The target was a winged helix-turn-helix transcriptional regulator from Actinomycetes.

Target sequence: MVGDLVLDEDSREVWRAGAPIRLTATEFALLRYLMRNPRRVLSKAQILDRVWSYDFGGQANIVELYVSYLRKKIDAGRSPMIHTRRGSGYLIRPGENGENGEGSEGSEGGVRGERGGSRG

Starting minibinder sequence: SPEETKRLYEIIYPHAKAMVEAGFNFDKILEIMLDLWKRAGMTQEQIEEAPELLILAYKQVKKEQQ

Modelled complex:
């Protein structure tokens, strides 16, 4: 578990903030590798070797593609969990600034009207 | 679905084979296939699954050439 992101290895289920996320087998393996190494930068070569176990002749664009797909699924409408370190690779870290994108950055049909909260 | 997955693989494999035989590296093949899928009007969901099938096809073609 990293922040509000949960991955169940037995059921292959993933949730972000309690909402289920469907991943392909490759996306799941990528996320699992990142989550086993929280706050550590993993190089594209390390990811390629661990997730695909295949040398595409030194090619690594498939890693960039699946990181992009994964970010779209787990970061949609939420603060980023997956971060790029140019020239070094990628990391997943707890969402300390994960609240920046929360809510209505796009004003997507505003469902805010009533406040059930008792707060002043 | 399994049926859509099989159909998509059957479309991908000949393209992958031709491009490998033409000497293209994997990143170039991926770039070309992504463009073709977009122009073919595939859904975003299909486009997200297709690269996994391309990898399988690529590995199979490379194995057959060995």
């Amino acid at each position: 578990m990293v922040g509000d992101l949960v991955l169940d290895e037995d059921s292959r289920e993933v949730w972000r903030a309690g909402a289920p996320i469907r991943l392909t087998a490759t996306e799941f393996a990528l996320l699992r590798y990142l989550m086993r190494n929280p706050r550590r930068v993993l190089s594209k070569a390390q990811i390629l070797d661990r997730v695909w176990s295949y040398d595409f002749g030194g090619q690594a664009n498939i890693v960039e593609l699946y990181v992009s797909y994964l970010r779209k699924k787990i970061d949609a409408g939420r603060s980023p969990m997956i971060h790029t370190r140019r020239g070094s690779g990628y990391l997943i870290r707890p969402g300390e600034n994960g609240e920046n994108g929360e809510g209505s950055e796009g004003s997507e049909g505003g469902v805010r009207g009533e406040r059930g909260g008792s707060r002043g | 679905s399994p049926e859509e997955t099989k159909r998509l693989y059957e479309i991908i494999y000949p393209h992958a084979k031709a491009m490998v035989e033409a000497g293209f590296n994997f990143d170039k093949i991926l770039e070309i296939m992504l463009d073709l899928w977009k122009r073919a009007g595939m859904t975003q969901e299909q486009i997200e699954e297709a690269p996994e099938l391309l990898i399988l096809a690529y590995k199979q073609v490379k194995k057959e050439q060995q």

All structures and binding outcomes here were predicted by a computer model rather than measured.

## Design 1: Asn25

The starting binder served as the template, the best design so far. With serine in place of Asn25, predicted binding was essentially unchanged, so the template stayed. Neither side chain kept steady contact with the target from this loop position.

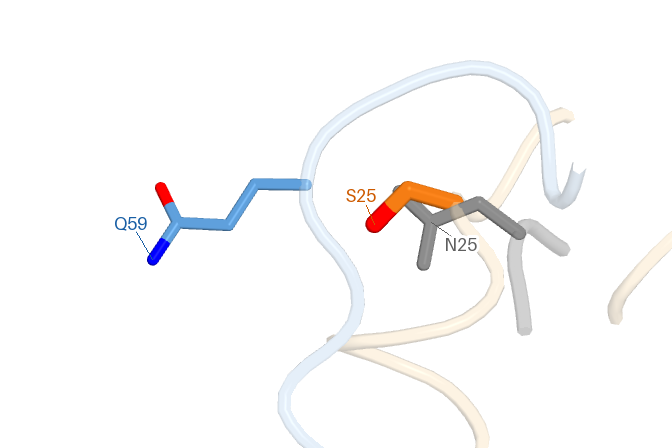
Serine (orange) in place of Asn25 (gray), with target Gln59 (blue). These views use one predicted model apiece and draw its polar contacts as dashes; the text follows the consensus of the predictions, so the two can differ.

## Design 2: Ile55

Serine in place of Ile55 made predicted binding much weaker. From helix 3, the isoleucine had rested against target Trp52, Phe56 and Ile62. The mutant had no reliable bound arrangement, probably because small, polar serine could not cover that hydrophobic patch.

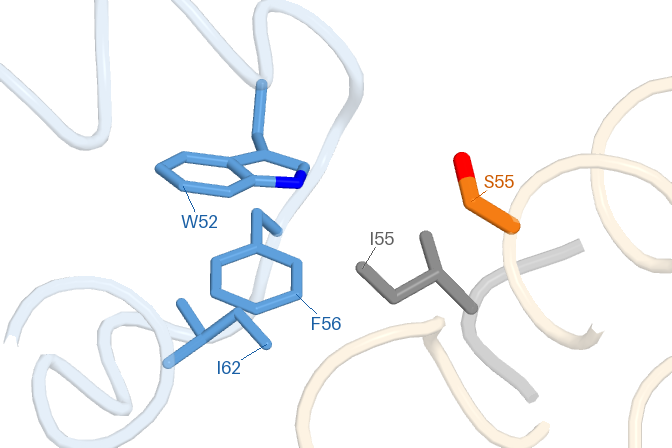
Serine in place of Ile55, with target Trp52, Phe56 and Ile62.

## Design 3: Leu34, Gln44, Glu52

Phenylalanine in place of both Leu34 and Gln44, with glycine in place of Glu52, greatly reduced predicted binding. Leu34, on helix 2, had contacted target Leu65. On helix 3, Gln44 had grazed target Tyr69 and Lys72, and Glu52 had hydrogen-bonded to target Thr26. The model could not place this mutant confidently. Added bulk or a glycine-loosened helix could have been responsible.

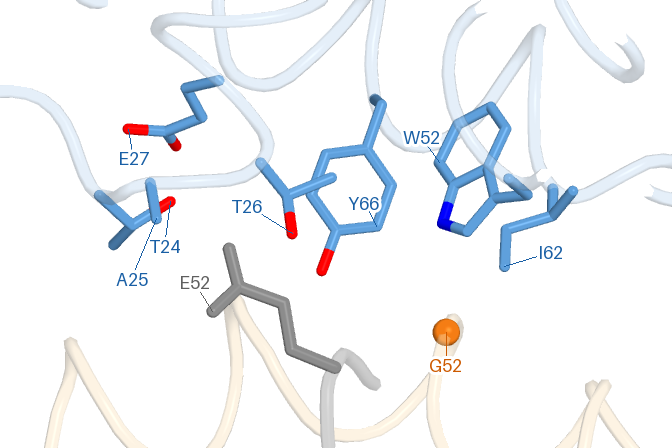
Glycine in place of Glu52, with target residues including Thr26, Trp52 and Tyr66.

## Design 4: Glu52

Predicted affinity decreased with phenylalanine in place of Glu52. The docking became uncertain where glutamate had bonded to target Thr26, suggesting that a large, uncharged ring suited this polar spot poorly.

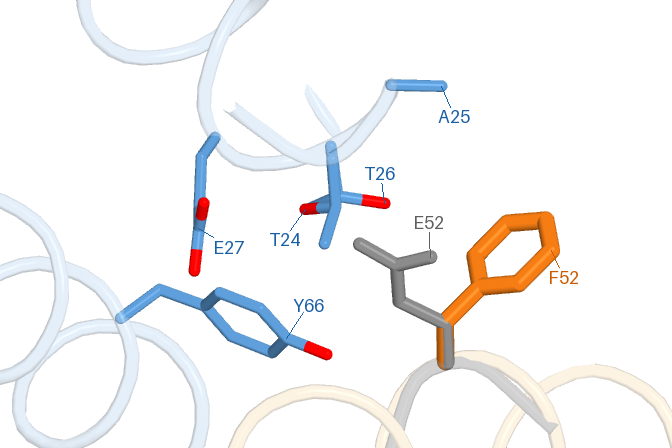
Phenylalanine in place of Glu52, overlaid on the template's pose, with target Thr24, Thr26 and Glu27.

## Design 5: Glu48, Pro51, Glu52

Tryptophan in place of both Glu48 and Pro51, plus serine in place of Glu52, left the design far less likely to bind, by the model. Glu48 had lain against target Tyr69 and formed a salt bridge with target Lys73, while Pro51 had touched target Leu65 and Tyr66. No dependable complex emerged. The large rings may have crowded this face of helix 3, though their effects could not be separated from the serine's.

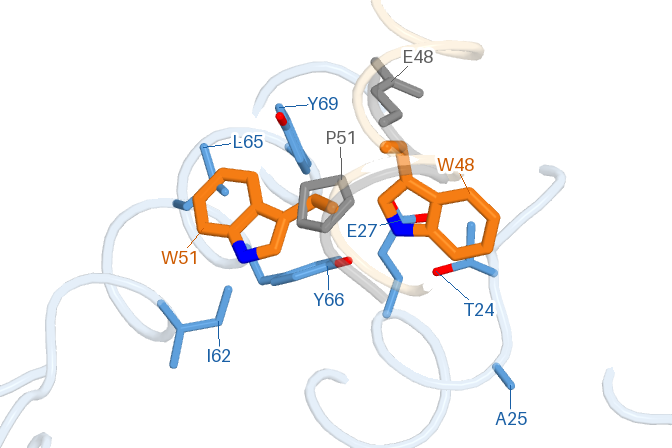
Tryptophan in place of Glu48 and Pro51, overlaid on the template's pose, with target Leu65, Tyr66 and Tyr69.

## Design 6: Tyr58

Phenylalanine in place of Tyr58 left predicted binding about the same and was not kept. Either ring reached from helix 3 to target Tyr54 and Phe56, so the hydroxyl seemed dispensable. Binder Asp27 gained a hydrogen bond to the backbone of target Gln59, without evident benefit.

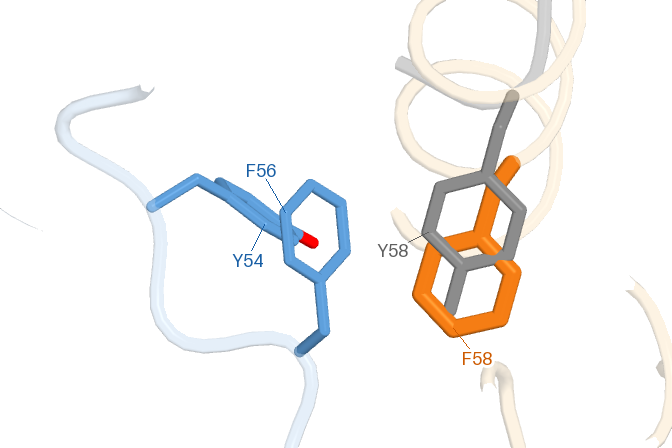
Phenylalanine in place of Tyr58, with target Tyr54 and Phe56.

## Design 7: Leu30

Alanine in place of Leu30 was predicted to diminish binding sharply. This helix 2 leucine had nestled against target Asn61 and Ile62. Alanine's methyl group was probably too short to fill that space, and the binder's placement became uncertain.

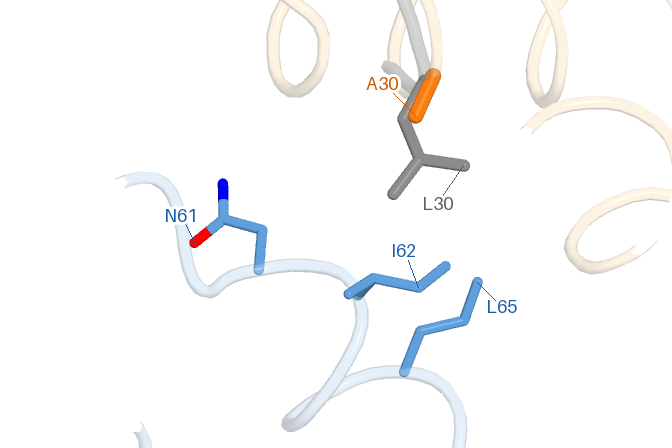
Alanine in place of Leu30, overlaid on the template's pose, with target Asn61, Ile62 and Leu65.

## Design 8: Leu30, Glu48, Lys62

This design combined alanine in place of Leu30, lysine in place of Glu48 and isoleucine in place of Lys62. Predicted binding was much weaker, with no trustworthy pose. Lysine reversed the charge that had paired with target Lys73, whereas binder Lys62 had only brushed target Tyr54. Because the alanine alone had caused a large drop, little could be inferred about its companions.

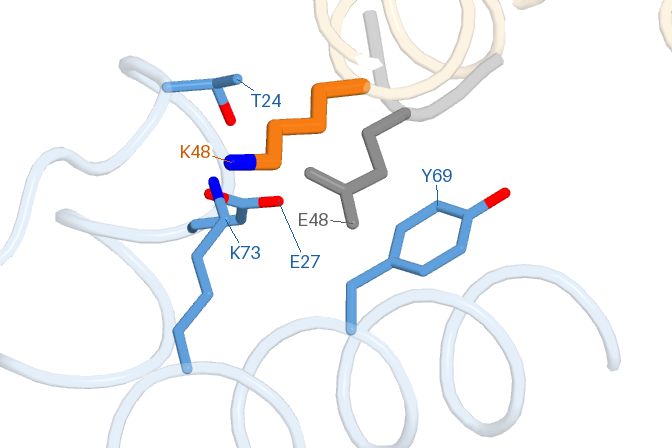
Lysine in place of Glu48, overlaid on the template's pose, with target Glu27, Tyr69 and Lys73.

## Design 9: Trp37, Glu48, Pro51

With phenylalanine in place of Trp37, glutamine in place of Glu48 and isoleucine in place of Pro51, predicted binding was greatly improved. This design became the template.

Despite its salt bridge, binder Glu48 had sat near the like charge of target Glu27. Neutral glutamine gave up the bridge, hydrogen-bonded to target Thr24 and Glu27, and lay against target Tyr66 and Tyr69, plausibly turning repulsion into attraction. Ile51 retained contact with target Tyr66 but not Leu65, and removing proline may have steadied helix 3. Position 37, on helix 2, made no lasting target contact before or after, while binder Leu30 lost contact with target Asn61. No mutation could be credited individually.

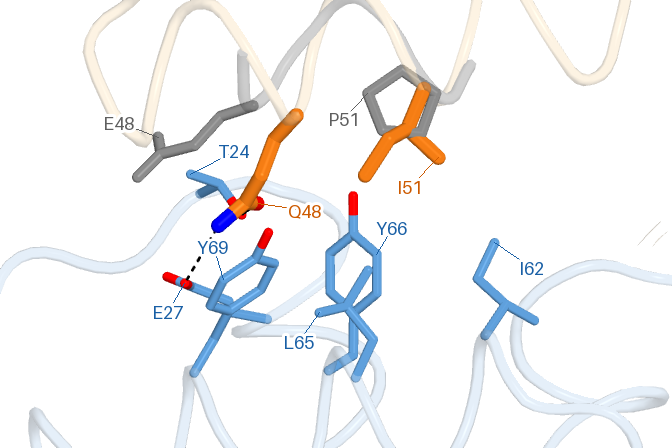
Glutamine in place of Glu48 and isoleucine in place of Pro51, with the old binder overlaid on the new pose beside target Thr24, Glu27, Tyr66 and Tyr69.

## Design 10: Asp27

Glutamate in place of Asp27 decreased predicted affinity steeply against the new template. From helix 2, aspartate had hydrogen-bonded to the backbone of target Gln59 and Asn61. Glutamate touched both but lost those bonds, instead bonding to Asn61 through its own backbone. With charge preserved, extra length was the likely problem. Binder Leu30 regained contact with target Asn61, which did not compensate.

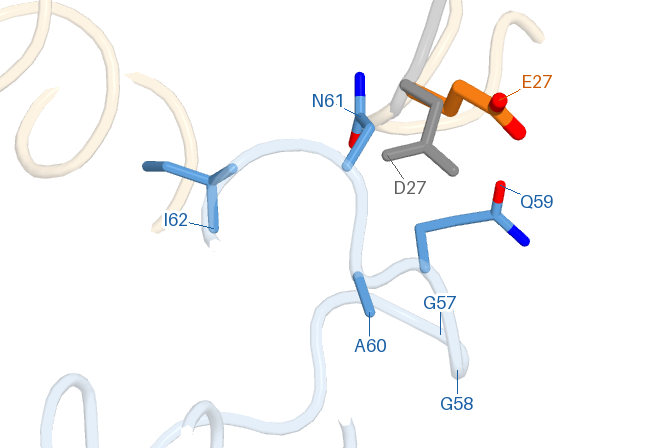
Glutamate in place of Asp27, with target Gln59, Ala60 and Asn61.

## Design 11: Asp27, Gln44, Lys59

Valine in place of Asp27, leucine in place of Gln44 and tyrosine in place of Lys59 together reduced predicted binding severely. In the template, Gln44 had leaned on target Tyr69, and Lys59 on target Tyr54. The mutant's pose was unresolved. Valine could not reproduce aspartate's side-chain hydrogen bonds, but any of the mutations might have contributed.

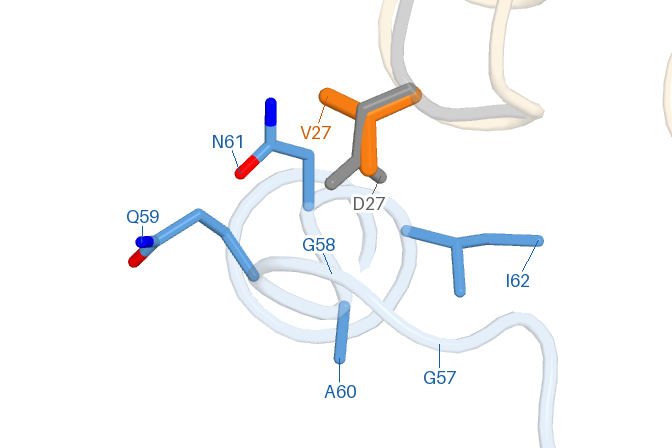
Valine in place of Asp27, overlaid on the template's pose, with target Gln59 and Asn61.

## Design 12: Ile51

Predicted binding was weaker with valine in place of Ile51. The smaller side chain still met target Tyr66 and added target Leu65, while binder Leu30 again reached target Asn61. These contacts did not explain the decline.

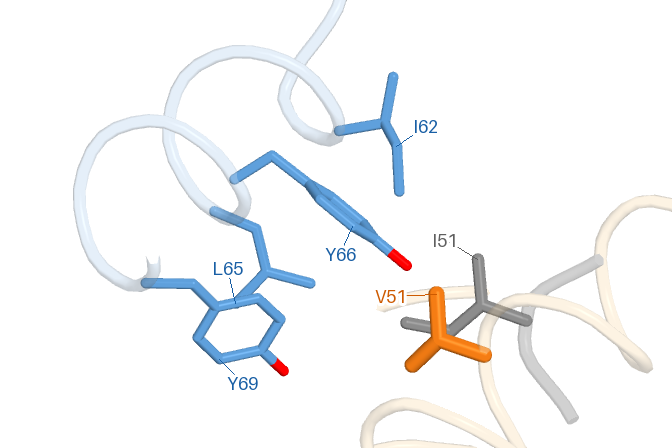
Valine in place of Ile51, with target Leu65 and Tyr66.

## Design 13: Asp27

By the model, leucine in place of Asp27 made the design far less likely to bind. No convincing complex was found. Leucine resembled aspartate in shape but lacked its charge and hydrogen-bond acceptors, suggesting that the target backbone at Gln59 and Asn61 needed a polar partner.

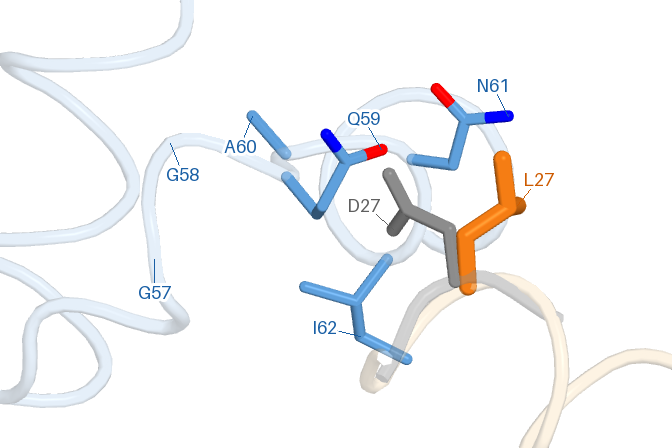
Leucine in place of Asp27, with target Gln59, Ala60 and Asn61.

## Design 14: Leu30, Gln44, Glu52

Tyrosine in place of Leu30, lysine in place of Gln44 and aspartate in place of Glu52 were predicted to diminish binding greatly. The original residues had contacted target Ile62, Tyr69 and Thr26, respectively, and the mutant could not be positioned reliably. Tyrosine may have been too bulky beside target Ile62, but this design did not isolate the cause.

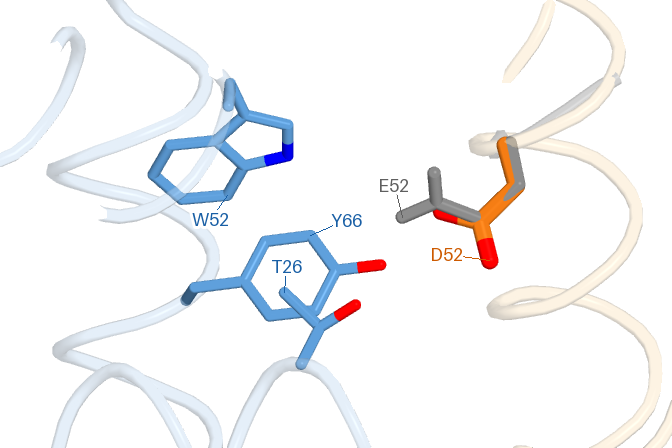
Aspartate in place of Glu52, overlaid on the template's pose, with target Thr26, Trp52 and Tyr66.

## Design 15: Phe26

With lysine in place of Phe26, predicted affinity decreased sharply. The helix 2 ring had sat against target Phe56. A flexible, charged side chain was presumably a poor partner for that aromatic surface, and the model found no clear way to seat the binder.

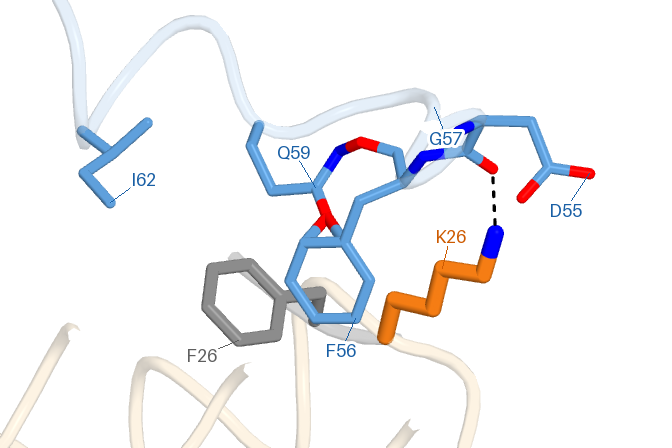
Lysine in place of Phe26, with target Phe56, Gln59 and Ile62.

## Design 16: Glu52

Aspartate in place of Glu52, on its own, was predicted to boost binding and was carried forward. The shorter side chain kept the negative charge but lost the hydrogen bond to target Thr26, which it now only skimmed, so the contacts left the gain unexplained. The result suggested that the drop in design 14 had involved the accompanying mutations.

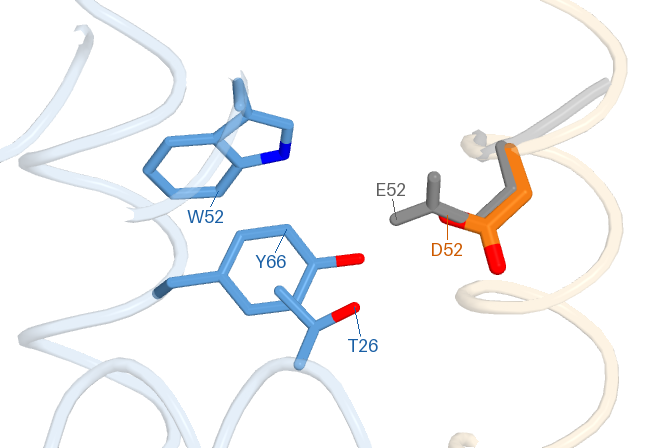
Aspartate in place of Glu52, with target Thr26, Trp52 and Tyr66.

## The final design

Design 16 was the best overall, with much stronger predicted binding than the start. It carried phenylalanine in place of Trp37, glutamine in place of Glu48, isoleucine in place of Pro51 and aspartate in place of Glu52.

Final sequence: SPEETKRLYEIIYPHAKAMVEAGFNFDKILEIMLDLFKRAGMTQEQIQEAIDLLILAYKQVKKEQQ

In its confidently modelled interface, binder Asn25 hydrogen-bonded to target Gln59, binder Asp27 bonded to target Asn61, and binder Glu45 formed a salt bridge with target Arg22.

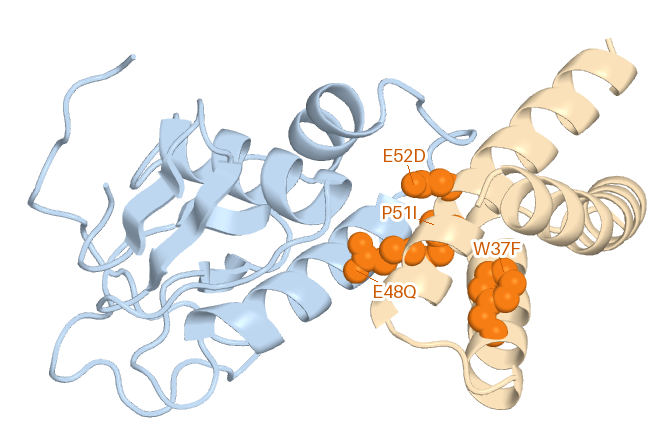
The final complex, with the target pale blue, the binder pale orange and side chains changed from the start as orange spheres.

## What the predictions favored

The predictions favored hydrophobic cover for target Phe56 and Ile62, supplied by binder Phe26, Leu30 and Ile55. Position 58 accepted either tyrosine or phenylalanine. Polar positions appeared to need a close fit: aspartate at 27 for the target backbone around Asn61, and aspartate over glutamate at 52. Neutral Gln48 facing target Thr24 and Glu27 was favored as part of a set with Phe37 and Ile51, and isoleucine outperformed valine against target Tyr66.

The binder changes to avoid, by the model, were lysine at 26, a longer or nonpolar side chain at 27, small residues at 30 or 55, and a bulky ring at 52.